# Interface edits in a minibinder against a Desulfoluna Nudix hydrolase domain

The starting design was a 72-residue minibinder that laid two helices against a Nudix hydrolase domain from Desulfoluna. Every structure and binding outcome described here was predicted by computation, not measured.

Target sequence: MIISLNIAKAVITDGQNILMLMKEYDNGHTLYTLPGGRQKAGETLEEAVVREVHEEVAATVNVLGLLGVYEHSHPARKDPEITQHHVEFAFLCELNEPYDPVMGHTPDPHQVSVEWVSRQSLQKLTLHPEELEGFLKAFKLPDPPVYLGHIS

Starting binder: MPSLKTFIKLAKRTSKRIKDQIEKIEKKGKASKEDLEVLKFLIGLLILIVRKAIERKEEIERRRAGGEEDED

Helix 1 made mostly polar contacts. Its R13 and R17 formed salt bridges with the target's E94, and K9 paired with the target's E97. K9 and R13 also hydrogen-bonded to the target backbone around N96, while L10 rested on the target's N62 and E94.

Helix 2 was more hydrophobic. Its F41 lay between the target's T13–G15 loop and L141, L48 covered the target's L141 and P142, and L45, I49 and K52 gathered around the target's L64. On either side, the binder's E34 met the target's Q120, and R51 paired with the target's D143.

## Helix 2 at the target's G15 and L64

F41M ranked better than the starting design and became the current lead. The phenylalanine had touched the target's T13, D14, G15 and L141, whereas methionine kept T13 and G15 and reached F139. The binder's R17 and V38 also settled against the target's D14 and G15, respectively. A flexible hydrophobic chain may fit between these loops more easily than a rigid ring.

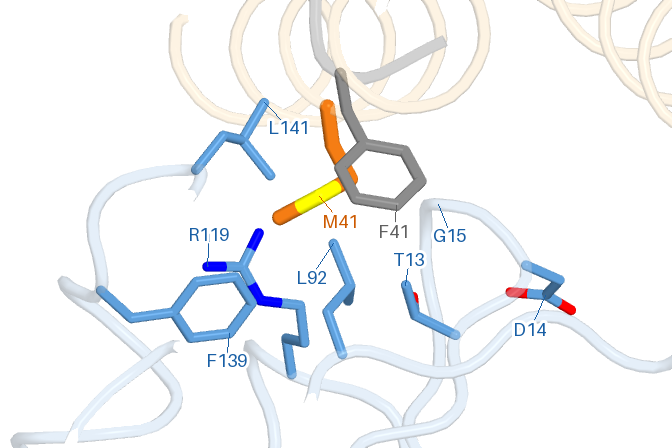
F41M near the target's T13–G15, F139 and L141, with the old side chain gray, the new one orange and target residues blue. These views use one predicted model apiece and draw its polar contacts as dashes; a bond that most other predictions lack is treated as absent in the text.

K52F was predicted to destabilize the complex severely. The lysine on helix 2 had leaned on the target's L64, but the mutant could not be placed reliably on the target at all. Even beside a leucine, this spot may need a slender chain with a polar tip.

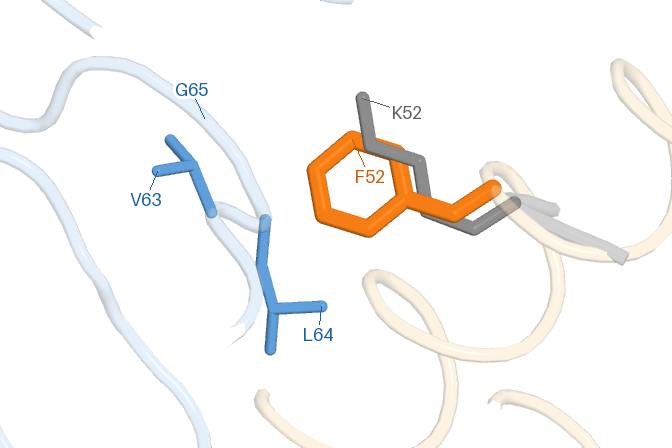
K52F, overlaid on the earlier design's pose, with the target's V63, L64 and G65.

## Helix 1 along the target's E94–P98

The predicted effect of R13E was negative. Arginine had bridged to the target's E94 and hydrogen-bonded to the L95 backbone, while glutamate held no lasting contact. The binder's K9 also lost its salt bridge with the target's E97. Placing an acid beside E94 probably added repulsion to the missing bonds.

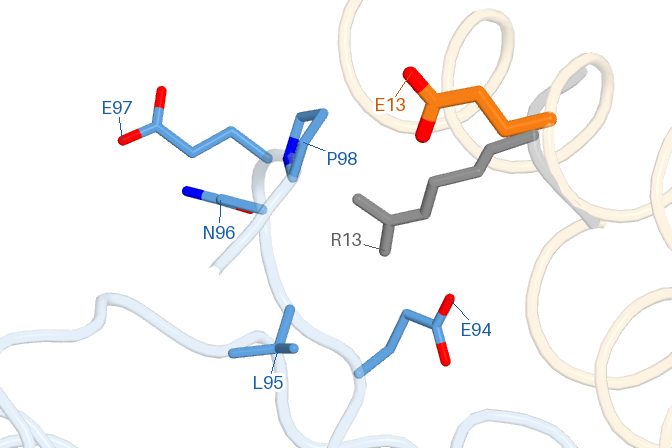
R13E beside the target's E94–P98 stretch.

R13S also ranked worse than the current lead. Serine was neutral, yet it too failed to engage the target's E94 or L95. Repulsion alone therefore seems insufficient to explain position 13, where arginine's reach and bonding probably mattered in themselves.

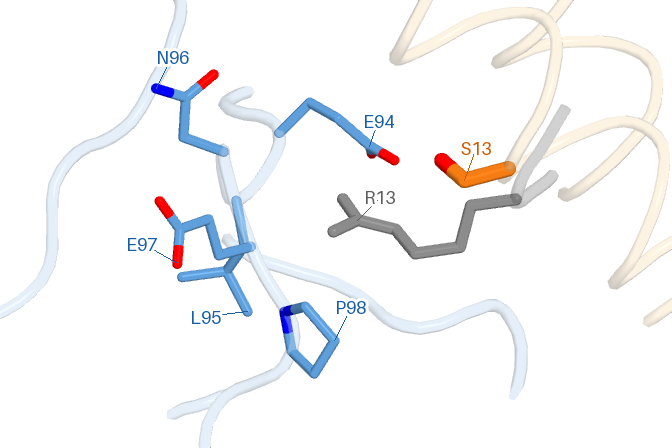
R13S with the target's E94, L95, N96, E97 and P98.

K9F+E34V gave a predicted loss. On helix 1, F9 traded the salt bridge with the target's E97 for packing along N96, E97 and P98. On helix 2, V34 touched the target's Q120 much as glutamate had. The missing charge pair is a plausible cause, but neither edit was tested alone.

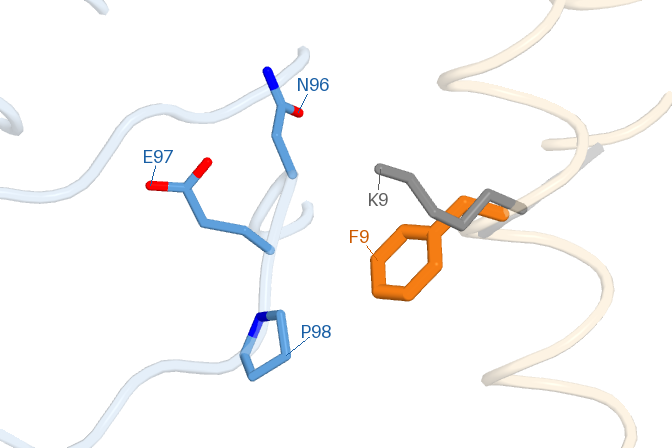
K9F next to the target's N96, E97 and P98.

## The edges near the target's D143 and N62

I47N+K52F ranked far below the current lead. On helix 2, I47 had only grazed the target's D143 and K52 had rested on its L64, and the mutant had no dependable binding position. K52F alone had already done as much, so this said little about asparagine at 47.

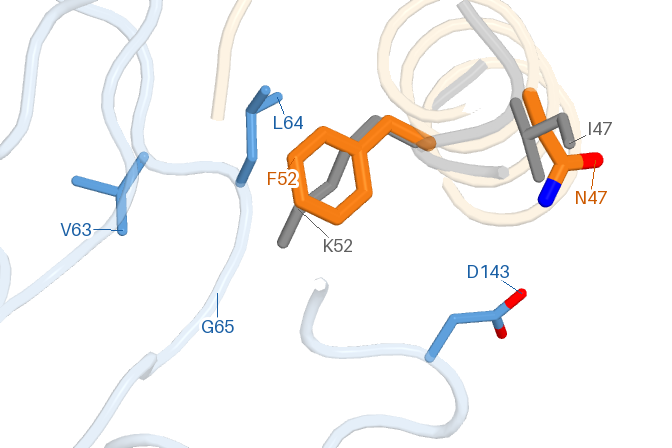
I47N+K52F, superimposed on the earlier design's pose, with the target's V63–G65 and D143.

The predicted effect of P2R was neutral, and the edit was not kept. In the binder's N-terminal loop, arginine replaced proline's packing against the target's N62 with a hydrogen bond to the same residue. At a probably exposed edge, that bond may have been worth no more than the contact it replaced.

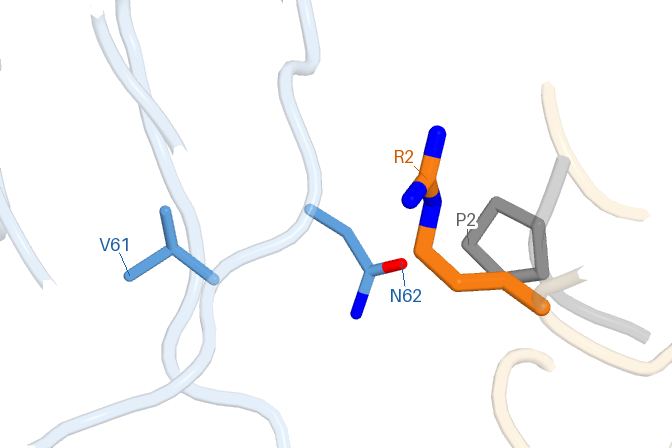
P2R near the target's V61 and N62.

## Helix 1 near the target's N62–N96 surface

L10F was predicted to stabilize the complex, so the current lead now carried F41M+L10F. Leucine had packed against the target's N62, E94 and N96, and phenylalanine extended that coverage to L95. The binder's K9 gained a hydrogen bond to the target's N96, and K52 gained one to the backbone of the target's L64, while contacts along helix 2 shifted. The broad ring may have covered these neighboring strands more fully and helped seat both helices.

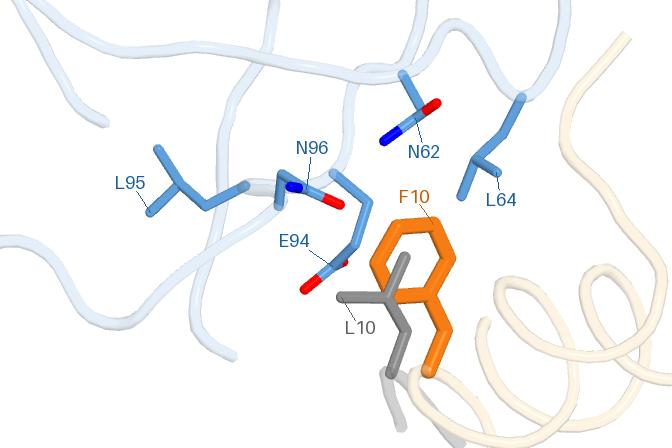
L10F with the target's N62, L64, E94, L95 and N96.

A11M ranked level with the current lead and was left behind. Neither alanine nor methionine made a persistent target contact from this helix 1 position, so the added bulk apparently had nothing on the target to cover.

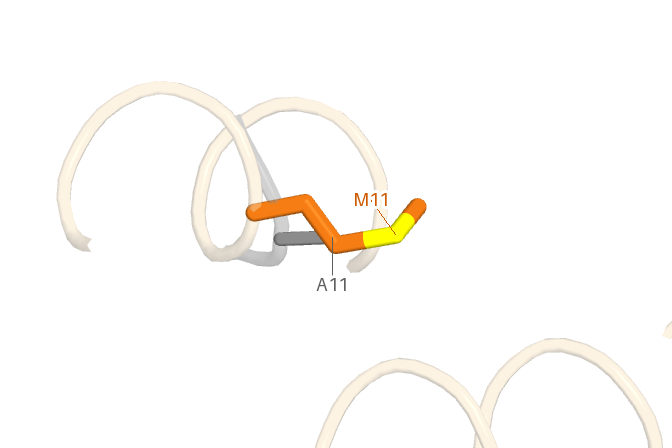
A11M, with no target residue close enough to be drawn.

## The fringe of helix 2

I49V brought neither a predicted gain nor a loss, and I49 stayed. Both side chains merely brushed the target's L64, which suggests that the deleted carbon had contributed little.

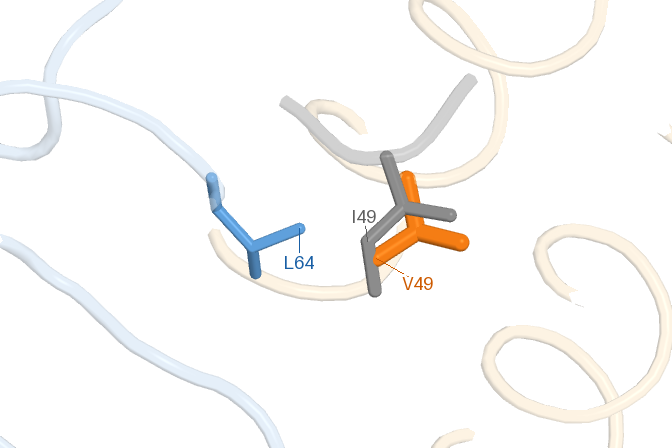
I49V beside the target's L64.

For E37D, the predicted effect was negative. Glutamate had just reached the target's R119 and Q120, and the shorter aspartate fell out of steady contact. The binder's K52 also lost its hydrogen bond to the target's L64 backbone. Reach toward the positive R119 may have mattered, although such faint contacts explain the result only partly.

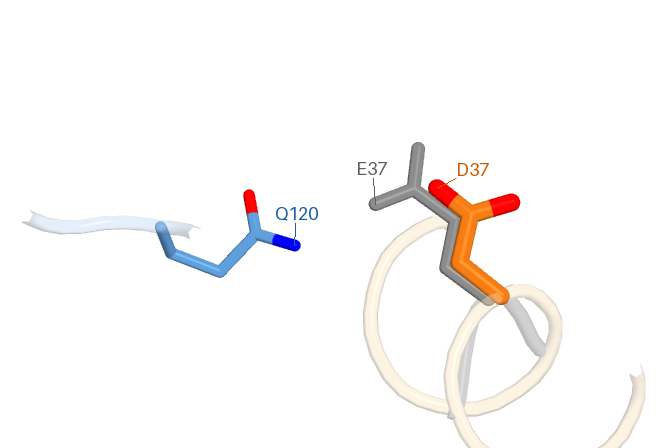
E37D near the target's Q120.

## The target's E94 and its 139–143 loop

R13Q produced a large predicted loss. Glutamine only skimmed the target's E94, L95 and N96, where arginine had made a salt bridge and backbone hydrogen bonds. The binder's K9 and K52 also lost hydrogen bonds, to the target's N96 and L64 respectively. A fairly long polar chain was apparently no substitute for arginine's charged, hydrogen-donating tip.

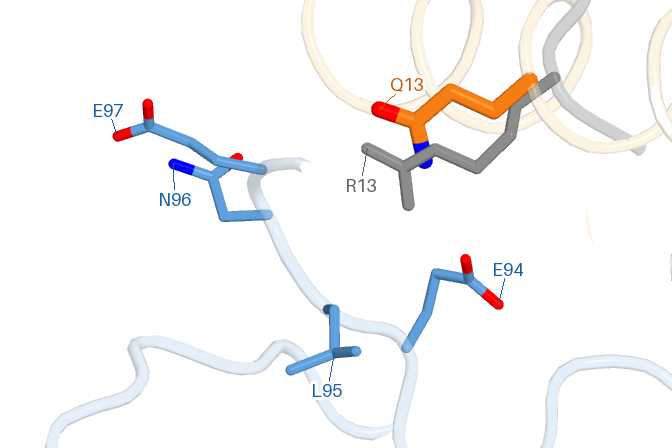
R13Q facing the target's E94–E97.

M41Q+G44Y was predicted to destabilize the complex greatly. On helix 2, M41 had packed against the target's G15, F139 and L141, and G44 had sat just beside L141 and P142. No trustworthy arrangement emerged for the mutant. Glutamine could have been too polar for that patch, or tyrosine too large for the gap, and the pair did not reveal which.

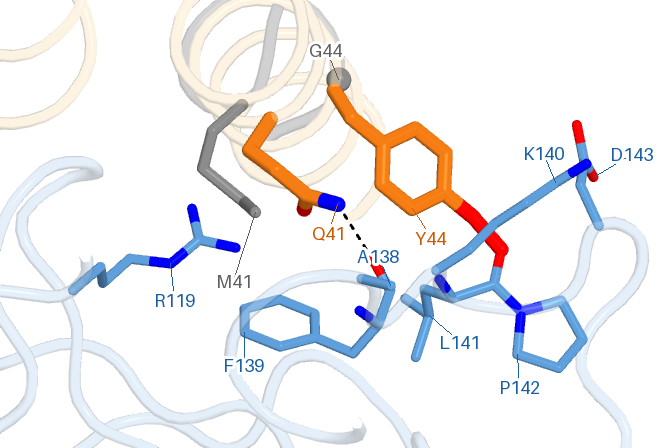
M41Q+G44Y with the target's R119 and A138–D143.

F7L+R51K ranked better, and both edits entered the current lead. On helix 1, F7 had lightly touched the target's L64, while leucine made no regular contact. On helix 2, lysine kept arginine's salt bridge with the target's D143 and packed against that residue instead of P142. These small shifts do not clearly explain the predicted gain, and neither edit can take the credit alone.

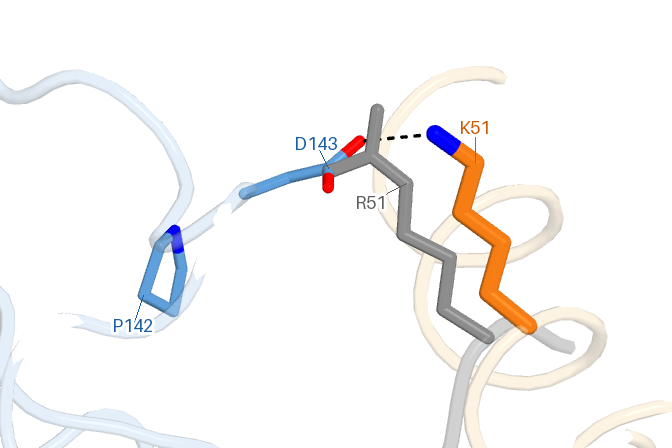
R51K beside the target's P142 and D143.

## Helix 1 at the target's E94–N96

The predicted effect of F10R was strongly negative. Arginine hydrogen-bonded to the backbone of the target's L95 and N96 but gave up the ring's packing on N62 and L95. Meanwhile, the binder's K9 lost its hydrogen bonds to the target's N96, and R17 lost its salt bridge with the target's E94. Another positive charge among K9, R13 and R17 may have crowded them, in a place better suited to a hydrophobic side chain.

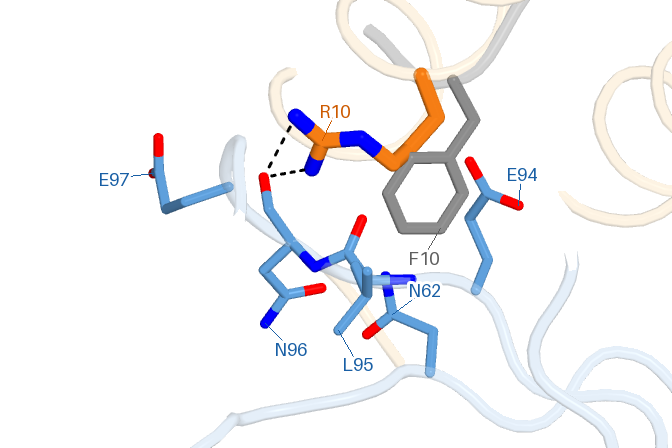
F10R with the target's N62 and E94–E97.

R13V ranked much worse than the current lead. Valine lost arginine's bonds to the target's E94, L95 and N96 and made no stable contact of its own. The binder's T14 picked up a hydrogen bond to the target's E94, which evidently did not compensate. Like the other replacements here, valine lacked arginine's length and positive charge.

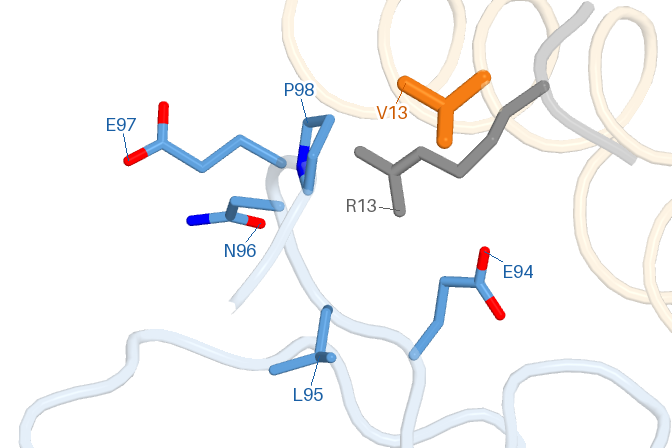
R13V alongside the target's E94–P98.

## What this target wants from a binder

The best design carried F7L+L10F+F41M+R51K. It ranked far better than the start, and its interface was predicted with confidence.

Final binder: MPSLKTLIKFAKRTSKRIKDQIEKIEKKGKASKEDLEVLKMLIGLLILIVKKAIERKEEIERRRAGGEEDED

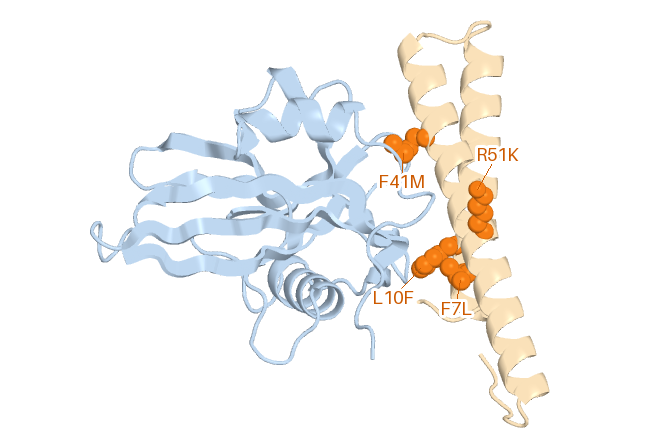
The whole final complex, with the target pale blue, the binder pale orange and the side chains that differ from the start as orange spheres.

On helix 1, the predictions favor arginine at 13, where it can pair with the target's E94 and bond to the L95–N96 backbone. They favor phenylalanine at 10, over both leucine and arginine, to cover the target's N62 and E94–N96. The binder's K9 and R17 complete the charge pairing with the target's E97 and E94, although their individual contributions were not isolated.

On helix 2, the predictions favor methionine over phenylalanine at 41, between the target's G15, F139 and L141. The modelled interface continues with the binder's V38, L42, L45 and L48 as a hydrophobic face, a positive residue at 51 for the target's D143, and lysine at 52 against the target's L64. Glutamate is favored over aspartate at 37, while positions 2, 11 and 49 tolerated the edits tried.

The predictions argue against short, neutral or acidic replacements for R13, arginine at 10 and phenylalanine at 52. K9F+E34V and M41Q+G44Y are also disfavored, though only as pairs.